# Side-chain changes in a minibinder against Clostridioides difficile Cas6

Target, a Cas6 C-terminal domain-containing protein: MSRIKVSLVKESDIDSEEVVFNTLSPICIKDDIGKFLDIDSDNYVGELNYITDMVLKNYRGYGLKKELKFENISLKKIVVKEPMREFKQITNREYQFVNSYRGKFILRGDSEDLNDIYRLGIGFKRGQGFGNIEAVSGR

Starting binder, 73 residues: QPPVMTLEADNPDDAFLARMGLMIAHMKGYSEKDVSFGGNLVKVGDKIYSKDEAFRLFRKFKLETNYSVTTEQ

Structure prediction before any mutation:
Amino acid sequence: MSRIKVSLVKESDIDSEEVVFNTLSPICIKDDIGKFLDIDSDNYVGELNYITDMVLKNYRGYGLKKELKFENISLKKIVVKEPMREFKQITNREYQFVNSYRGKFILRGDSEDLNDIYRLGIGFKRGQGFGNIEAVSGR
Amino acid sequence: QPPVMTLEADNPDDAFLARMGLMIAHMKGYSEKDVSFGGNLVKVGDKIYSKDEAFRLFRKFKLETNYSVTTEQ
């Protein structure tokens, strides 16, 4: 069994318009009616851009400088079963199923945007541990 | 960049806890010897954090420092 080495290092800023990211936790994208999208949905990249624009606006006061282009490398679907404390009190269902993805992907865009995305995480449910990513290339 | 601190974990779930522990330790002035983790808990110094609490702090601290936590096998 290989052990996993976990290291704290001083990071370099992202200084590229194209970055290969690896997920450290699953990413999920939700549409305007609350559906967690499959990656092959026609609106996946559009919804990715929408949430990212809003996250950046909330963080720095302005959204994406340039539309993100997304390319799947090795993302695999994982359905996360998540407890719904407030929903449980209203209904007899205790869980929500979150279609999400883990693996590697490419984002292309403005380097300032990509650097902030790297630090903030990607997609929905970032406060619940989703969307944590690391840069594999593009530094 | 040579690592400032390192920990080892036996599986990805514990590695995630360790990542959060290292960042919290860094920002609070501890070393890796003051970090323990497991069972969805992270201890740094004399404080014990749930996985959710540790992750919230990790995200906050990641924005406040030019350090990051990486993994390799």
């Amino acid at each position: 069994m290989s052990r996993i080495k976990v290291s704290l290092v001083k990071e370099s800023d992202i200084d590229s318009e194209e970055v290969v990211f690896n997920t450290l936790s699953p990413i999920c994208i939700k549409d305007d009616i609350g559906k967690f999208l499959d990656i092959d949905s026609d609106n996946y990249v559009g919804e990715l851009n929408y949430i990212t624009d809003m996250v950046l606006k909330n963080y720095r006061g302005y959204g994406l400088k340039k539309e993100l282009k997304f390319e799947n490398i090795s993302l695999k679907k994982i359905v996360v079963k998540e407890p719904m404390r407030e929903f449980k009190q209203i209904t007899n269902r205790e869980y929500q199923f979150v279609n999400s993805y883990r693996g590697k992907f490419i984002l292309r865009g403005d380097s300032e945007d990509l650097n902030d995305i790297y630090r903030l995480g990607i997609g929905f449910k970032r406060g619940q541990g989703f969307g944590n990513i690391e840069a594999v290339s593009g530094r | 960049q040579p690592p400032v601190m390192t920990l080892e974990a036996d599986n990805p779930d514990d590695a995630f806890l360790a990542r959060m522990g290292l960042m919290i330790a860094h920002m609070k002035g501890y070393s890796e010897k003051d970090v323990s983790f497991g069972g969805n808990l992270v201890k740094v110094g004399d404080k014990i954090y749930s996985k959710d609490e540790a992750f919230r702090l990790f995200r906050k601290f990641k924005l406040e420092t030019n350090y990051s936590v990486t993994t390799e096998q």

The site centered on a target strand running from Ile4 to Lys10. Binder strands 1 and 5 both made backbone hydrogen bonds to it, and helix 1 lay against its hydrophobic side chains. Binder helix 2 reached target Tyr118 to Leu120 and the loop around Arg126. All structures and binding outcomes here were computed, and none was measured in the lab.

## Strand 1 and helix 1

In trial 1, E8D/F16Y seemed to disfavor predicted complex formation relative to the starting design. Binder Glu8 had formed a salt bridge with target Arg3, while Phe16 in helix 1 only grazed target Asn132. The shorter Asp may have reached Arg3 less easily, but the variant had no reliable pose, and either change could have been responsible.

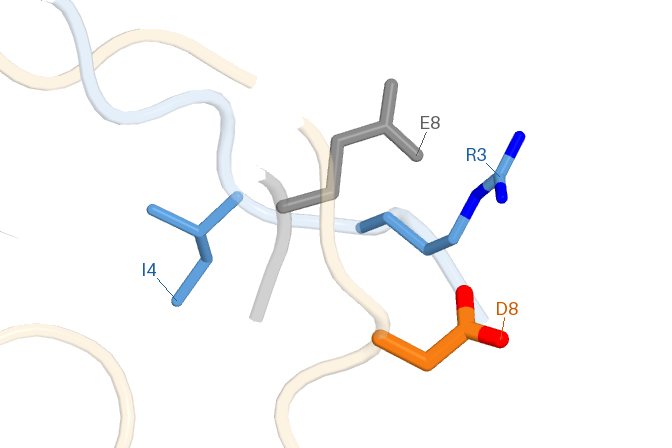
E8D overlaid on the earlier pose by target Arg3 and Ile4, with the old side chain gray, the new one orange and target residues blue. Here and below, any dashes link polar atoms that lie close in one sampled model; the text goes by what most predictions agree on, which may be fewer bonds.

Trial 2 tested R19Q, which was predicted to be the stronger binder and became the running best. Gln19 lay against target Val6 and Leu24 just as Arg had, and nearby binder Pro12 and Phe16 picked up target Arg102 and Ser25. A neutral side chain plausibly cost less to bury against this hydrophobic patch.

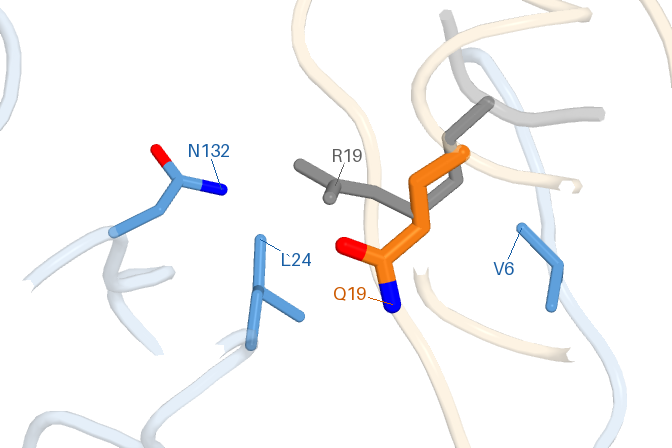
R19Q with target Val6, Leu24 and Asn132.

The E8P/N66G variant of trial 3 showed far poorer predicted binding, and no dependable pose emerged. Binder Glu8 had held target Arg3 through both its backbone and its charge, and loop residue Asn66 had paired with the backbone of target Glu11. Proline lacks the charge and the backbone NH, and glycine loosens a loop, so both changes were suspects.

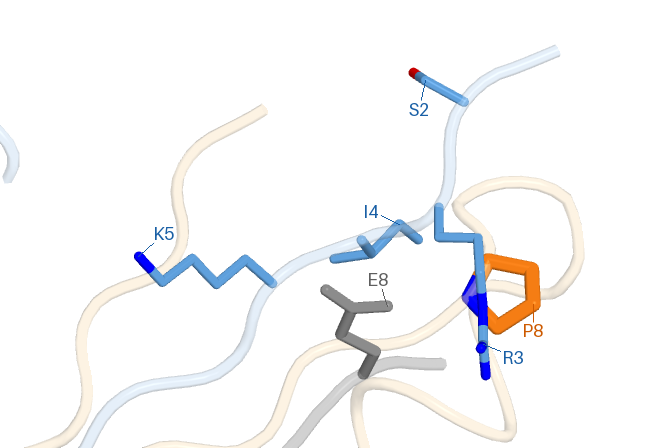
E8P overlaid on the earlier pose, with target Ser2 to Lys5.

## Helix 2 and the following loop

For D52R/F55N in trial 4, the prediction was greatly improved binding, and both changes were carried forward. Binder Phe55 had rested on target Arg126, Gly127 and Gly129, whereas Asn55 hydrogen-bonded to the backbone of Arg126 and Gly127 and still touched Gly129. A small amide seems well suited to a glycine-rich loop with exposed backbone. Binder Asp52 had made no lasting contact, and Arg52 sat near the like-charged target Arg85. The contacts pointed toward Asn55, though it was never tested alone.

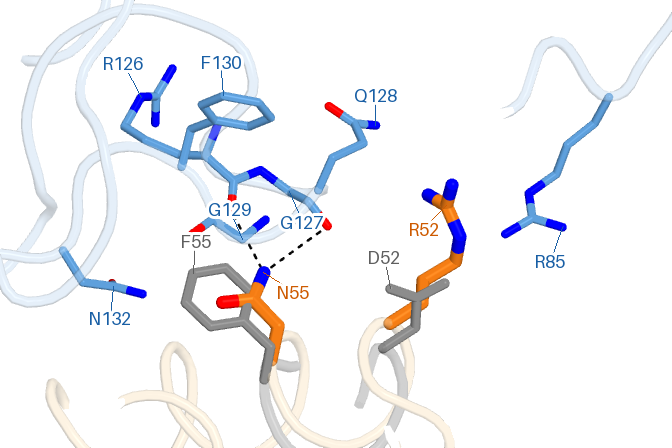
D52R/F55N with target Arg85, the Arg126 to Phe130 loop and Asn132.

In trial 5, E64Y/N66G appeared to disfavor the modelled complex relative to the running best. Neither Glu nor Tyr at binder position 64, in helix 2, engaged the target consistently. Gly66 kept the backbone bond to target Glu11 but gave up Asn's packing against Lys10. That loss, or a floppier loop, could have contributed.

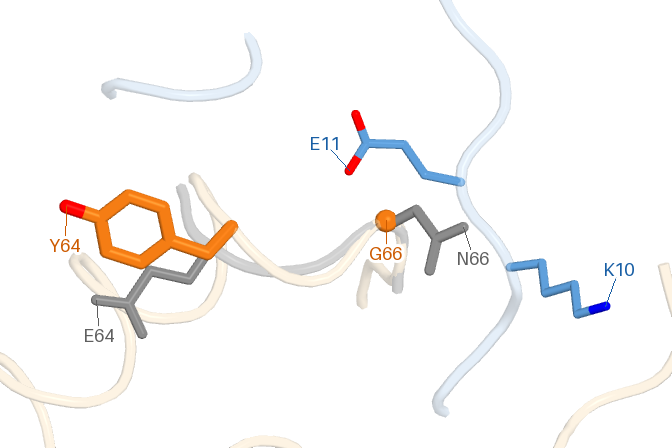
E64Y/N66G with target Lys10 and Glu11.

## Around the target strand

Trial 6 brought L22K/Q73M, predicted to be much the weaker binder. Binder Leu22 in helix 1 had covered target Val6 and Ser7. Lys kept those contacts, reached Leu8 and hydrogen-bonded to the Val6 backbone, while the terminal Met73 touched target Ile4 as Gln had. Burying a charge among hydrophobic side chains was a likely cost, although Met73 could not be excluded.

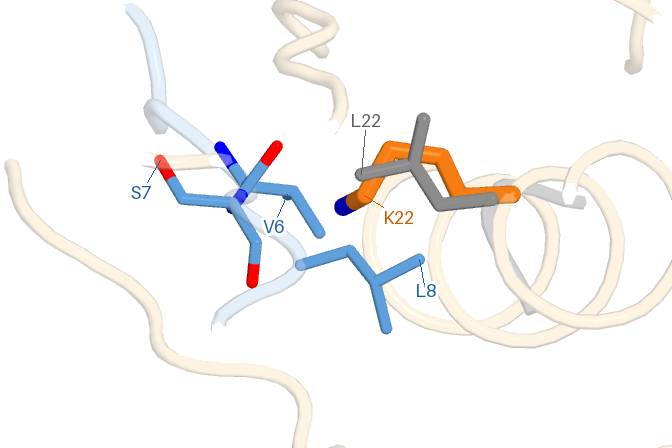
L22K with target Val6, Ser7 and Leu8.

The L22F/T70L variant of trial 7 showed poorer computed binding. Binder Phe22 met target Val6 and Leu8 in place of Val6 and Ser7. In strand 5, Leu70 kept Thr's backbone bond to target Ser7 and added contact with Val9. However, binder Met23 left target Leu8, and the salt bridge from binder Asp13 to target Arg102 disappeared, so the extra bulk may have shifted helix 1.

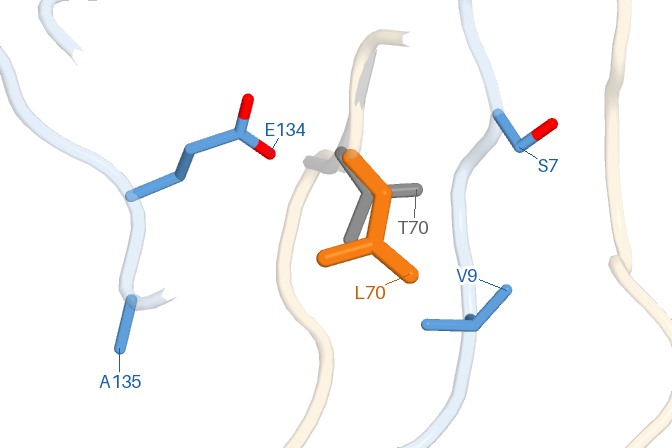
T70L with target Ser7, Val9, Glu134 and Ala135.

For V69K in trial 8, the prediction was severely impaired binding. Val69, in binder strand 5, had only brushed target Val6, Ser7, Leu8, Leu24 and Glu134. Lys pressed against Leu24, while binder Thr71 lost its backbone bond to target Glu134 and Glu72 stopped packing against target Lys5. This mostly hydrophobic spot apparently tolerated a long, charged side chain poorly.

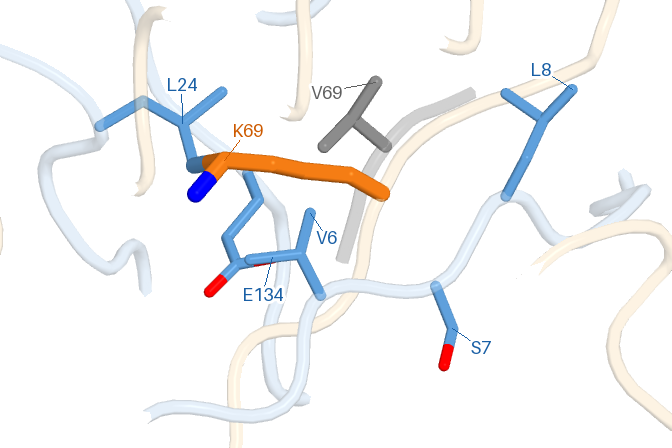
V69K with target Val6 to Leu8, Leu24 and Glu134.

In trial 9, M5Y seemed to disfavor predicted complex formation. Tyr5 in binder strand 1 kept Met's backbone bond to target Leu8 and added side-chain contact with it, while binder Ala18 came off target Val6. The ring may have nudged helix 1, but these small differences did not clearly explain the result.

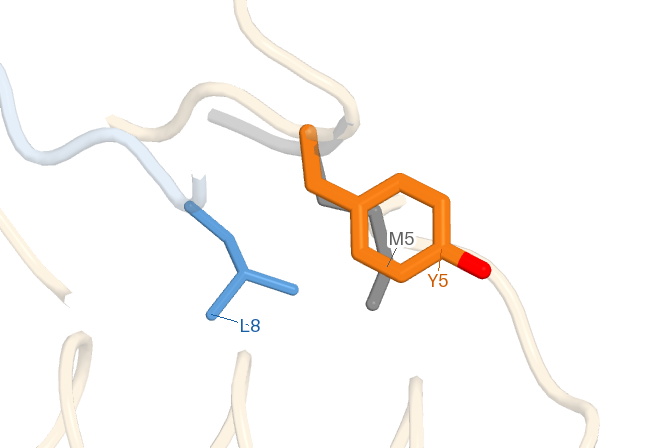
M5Y with target Leu8.

## The two helices

Trial 10 tested R59Y/E72S, predicted to be a far weaker binder than the running best. Binder Arg59 in helix 2 had hydrogen-bonded to the target Leu120 backbone and lain against Arg126. Tyr instead packed against target Leu120 and Asn132 and bonded to the backbone of Phe130 and Asn132. In strand 5, Ser72 kept Glu's backbone bond to target Lys5 but lost the packing. Either substitution could have outweighed the new bonds.

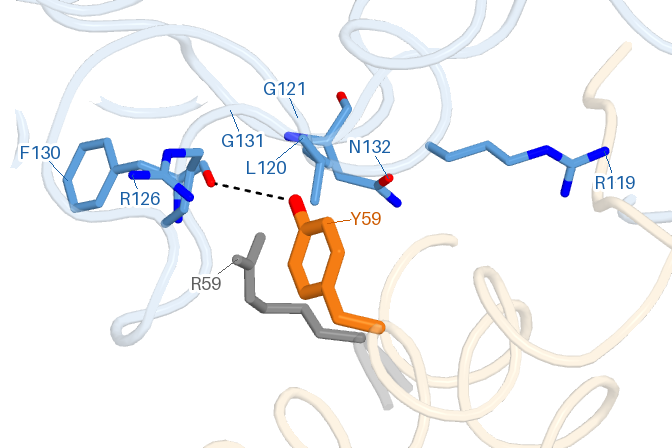
R59Y with target Arg119 to Gly121, Arg126 and Phe130 to Asn132.

R59A, alone in trial 11, showed far poorer predicted binding. Ala merely skimmed target Asn132, leaving Leu120 and Arg126 behind, and binder Leu63 lost contact with target Tyr59. Arginine's reach and backbone hydrogen bond therefore seemed to be worth more than any repulsion from target Arg126.

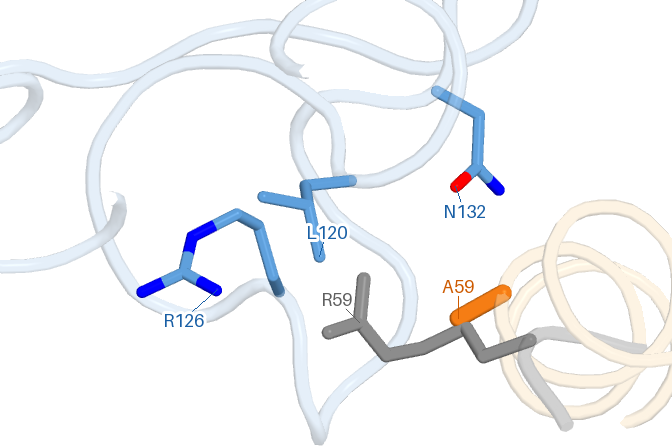
R59A with target Leu120, Arg126 and Asn132.

For L22S in trial 12, the prediction was essentially unaltered binding, and the running best kept Leu. Binder Ser22 gave up the packing against target Val6 and Ser7 and hardly reached Leu8. Leucine's contacts thus looked dispensable. If position 22 contributed to the earlier losses with Lys and Phe, added charge or bulk was the likelier cause.

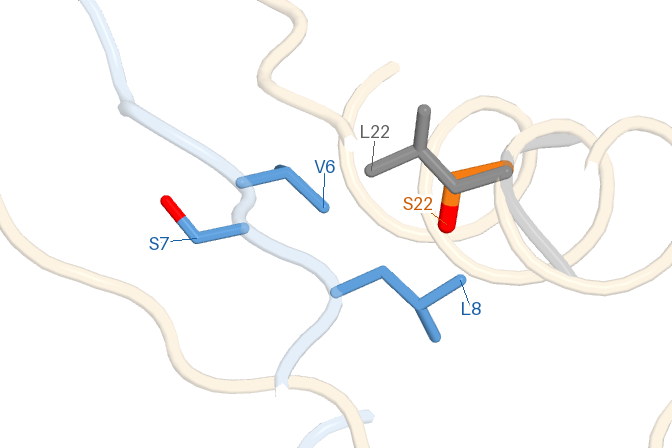
L22S with target Val6, Ser7 and Leu8.

In trial 13, E8P/L63R seemed to strongly disfavor the modelled complex. Binder Pro8 lost the salt bridge to target Arg3, and strand 1 paired differently, with Pro3 replacing Val4 and Met5 as the backbone partner of target Leu8. In helix 2, Arg63 kept Leu's contacts with target Tyr59 and Leu120 but lost Arg119. Both a disturbed strand and a charge on a hydrophobic patch were plausible costs.

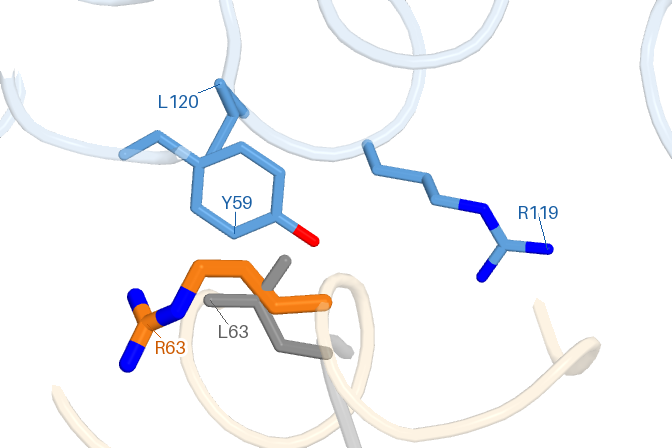
L63R with target Tyr59, Arg119 and Leu120.

## Strands 1 and 5, and position 52

Trial 14 combined V69R/E72D, predicted to be the weaker binder. Binder Arg69 left Val's surroundings and only grazed target Glu11. Asp72 lost both the backbone bond and the packing with target Lys5, and binder Thr71 let go of target Glu134. Strand 5 appeared to loosen, as it had with Lys69, although Asp's poor fit in strands may also have mattered.

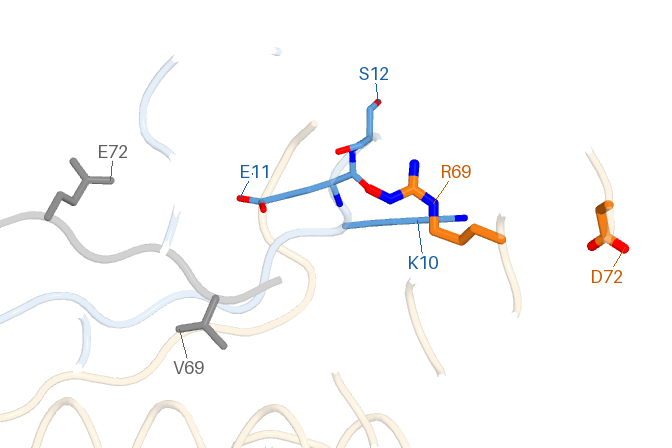
V69R/E72D by target Lys10, Glu11 and Ser12, with the old binder overlaid on the new pose.

The A9F/R52Y variant of trial 15 showed poorer predicted binding. Phe9 in binder strand 1 kept Ala's backbone bond to target Ile4 and added packing against Ile4 and Val6. Binder Tyr52 traded Arg's proximity to target Arg85 for a hydrogen bond to Glu82 and contact with Gln128. Meanwhile, binder Pro12 and Asp13 lost target Arg102 and Ala15 lost Ile4, suggesting that the Phe ring displaced the start of helix 1.

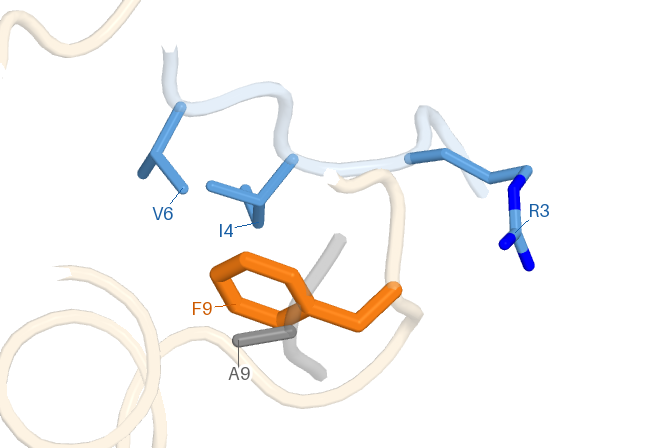
A9F with target Arg3, Ile4 and Val6.

For S68R in trial 16, the prediction was improved binding, and the variant became the running best. Ser68 in binder strand 5 had hydrogen-bonded to target Glu11 and Tyr118. Arg gave up those bonds but lay against both residues and kept the backbone pairing with target Val9. Broader packing and a positive charge near Glu11 may have outweighed the closeness of target Arg119.

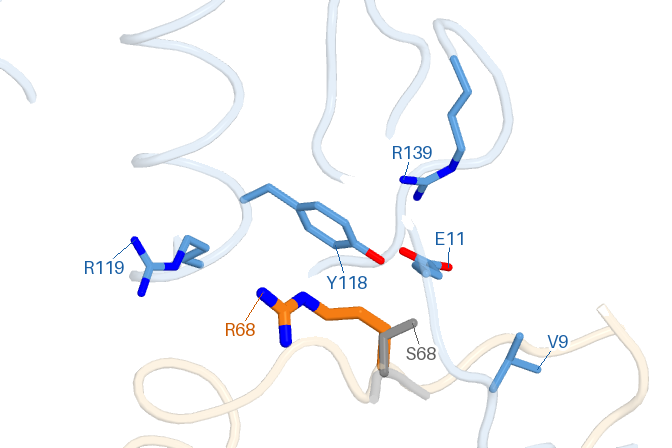
S68R with target Val9, Glu11, Tyr118, Arg119 and Arg139.

In trial 17, R52Q seemed to leave predicted complex formation unaffected, so Arg was retained. Binder Gln52 removed the like-charge approach to target Arg85 and made only glancing contact with Gly127. Arginine itself therefore looked unnecessary here, suggesting that the gain from D52R/F55N came from Asn55, the removal of Asp52, or both.

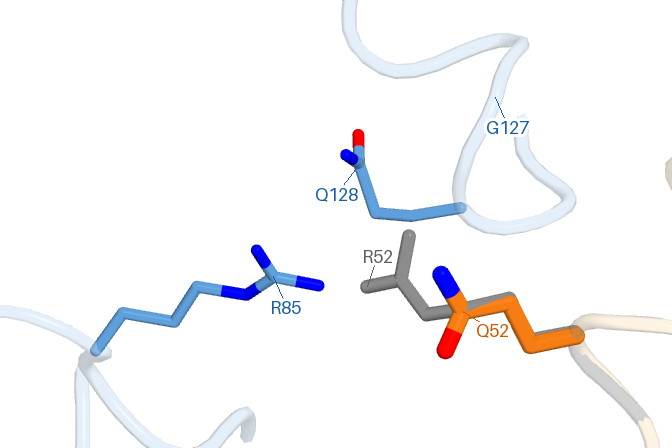
R52Q with target Arg85, Gly127 and Gln128.

## The whole interface

The best design carried R19Q/D52R/F55N/S68R. It had a confidently modelled interface and was predicted to bind far better than the start.

Final binder: QPPVMTLEADNPDDAFLAQMGLMIAHMKGYSEKDVSFGGNLVKVGDKIYSKREANRLFRKFKLETNYRVTTEQ

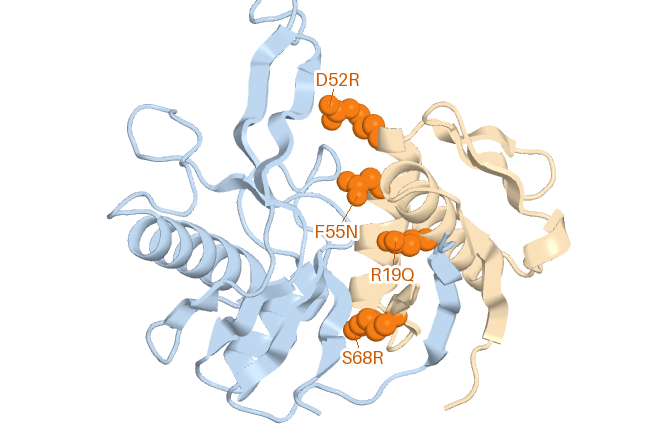
The final complex, with the target pale blue, the binder pale orange and the changed side chains as orange spheres.

The predictions favored keeping binder strands 1 and 5 paired with the target strand. Along strand 5, they preferred a compact Val69 and a long Arg68 lying over target Glu11 and Tyr118. Glu8 facing target Arg3 and Glu72 facing Lys5 also looked worth keeping, though neither was changed alone.

On the helices, the predictions favored neutral Gln19 over target Val6 and Leu24, and Arg59 reaching the target Leu120 backbone. With less certainty, they supported a small polar Asn55 against the glycine-rich loop and a hydrophobic Leu63. Binder position 22 accepted Leu or Ser, and position 52 accepted Arg or Gln.

The clearest things to avoid in the binder were Lys69, Ala59 and Tyr5. Pro8, Gly66, Phe9, Arg69 and Lys or Phe at position 22 were also suspect, but appeared only in paired changes. Extra contacts at one position often came with losses nearby, so the predictions favored side chains that fitted without disturbing the strands or helix 1.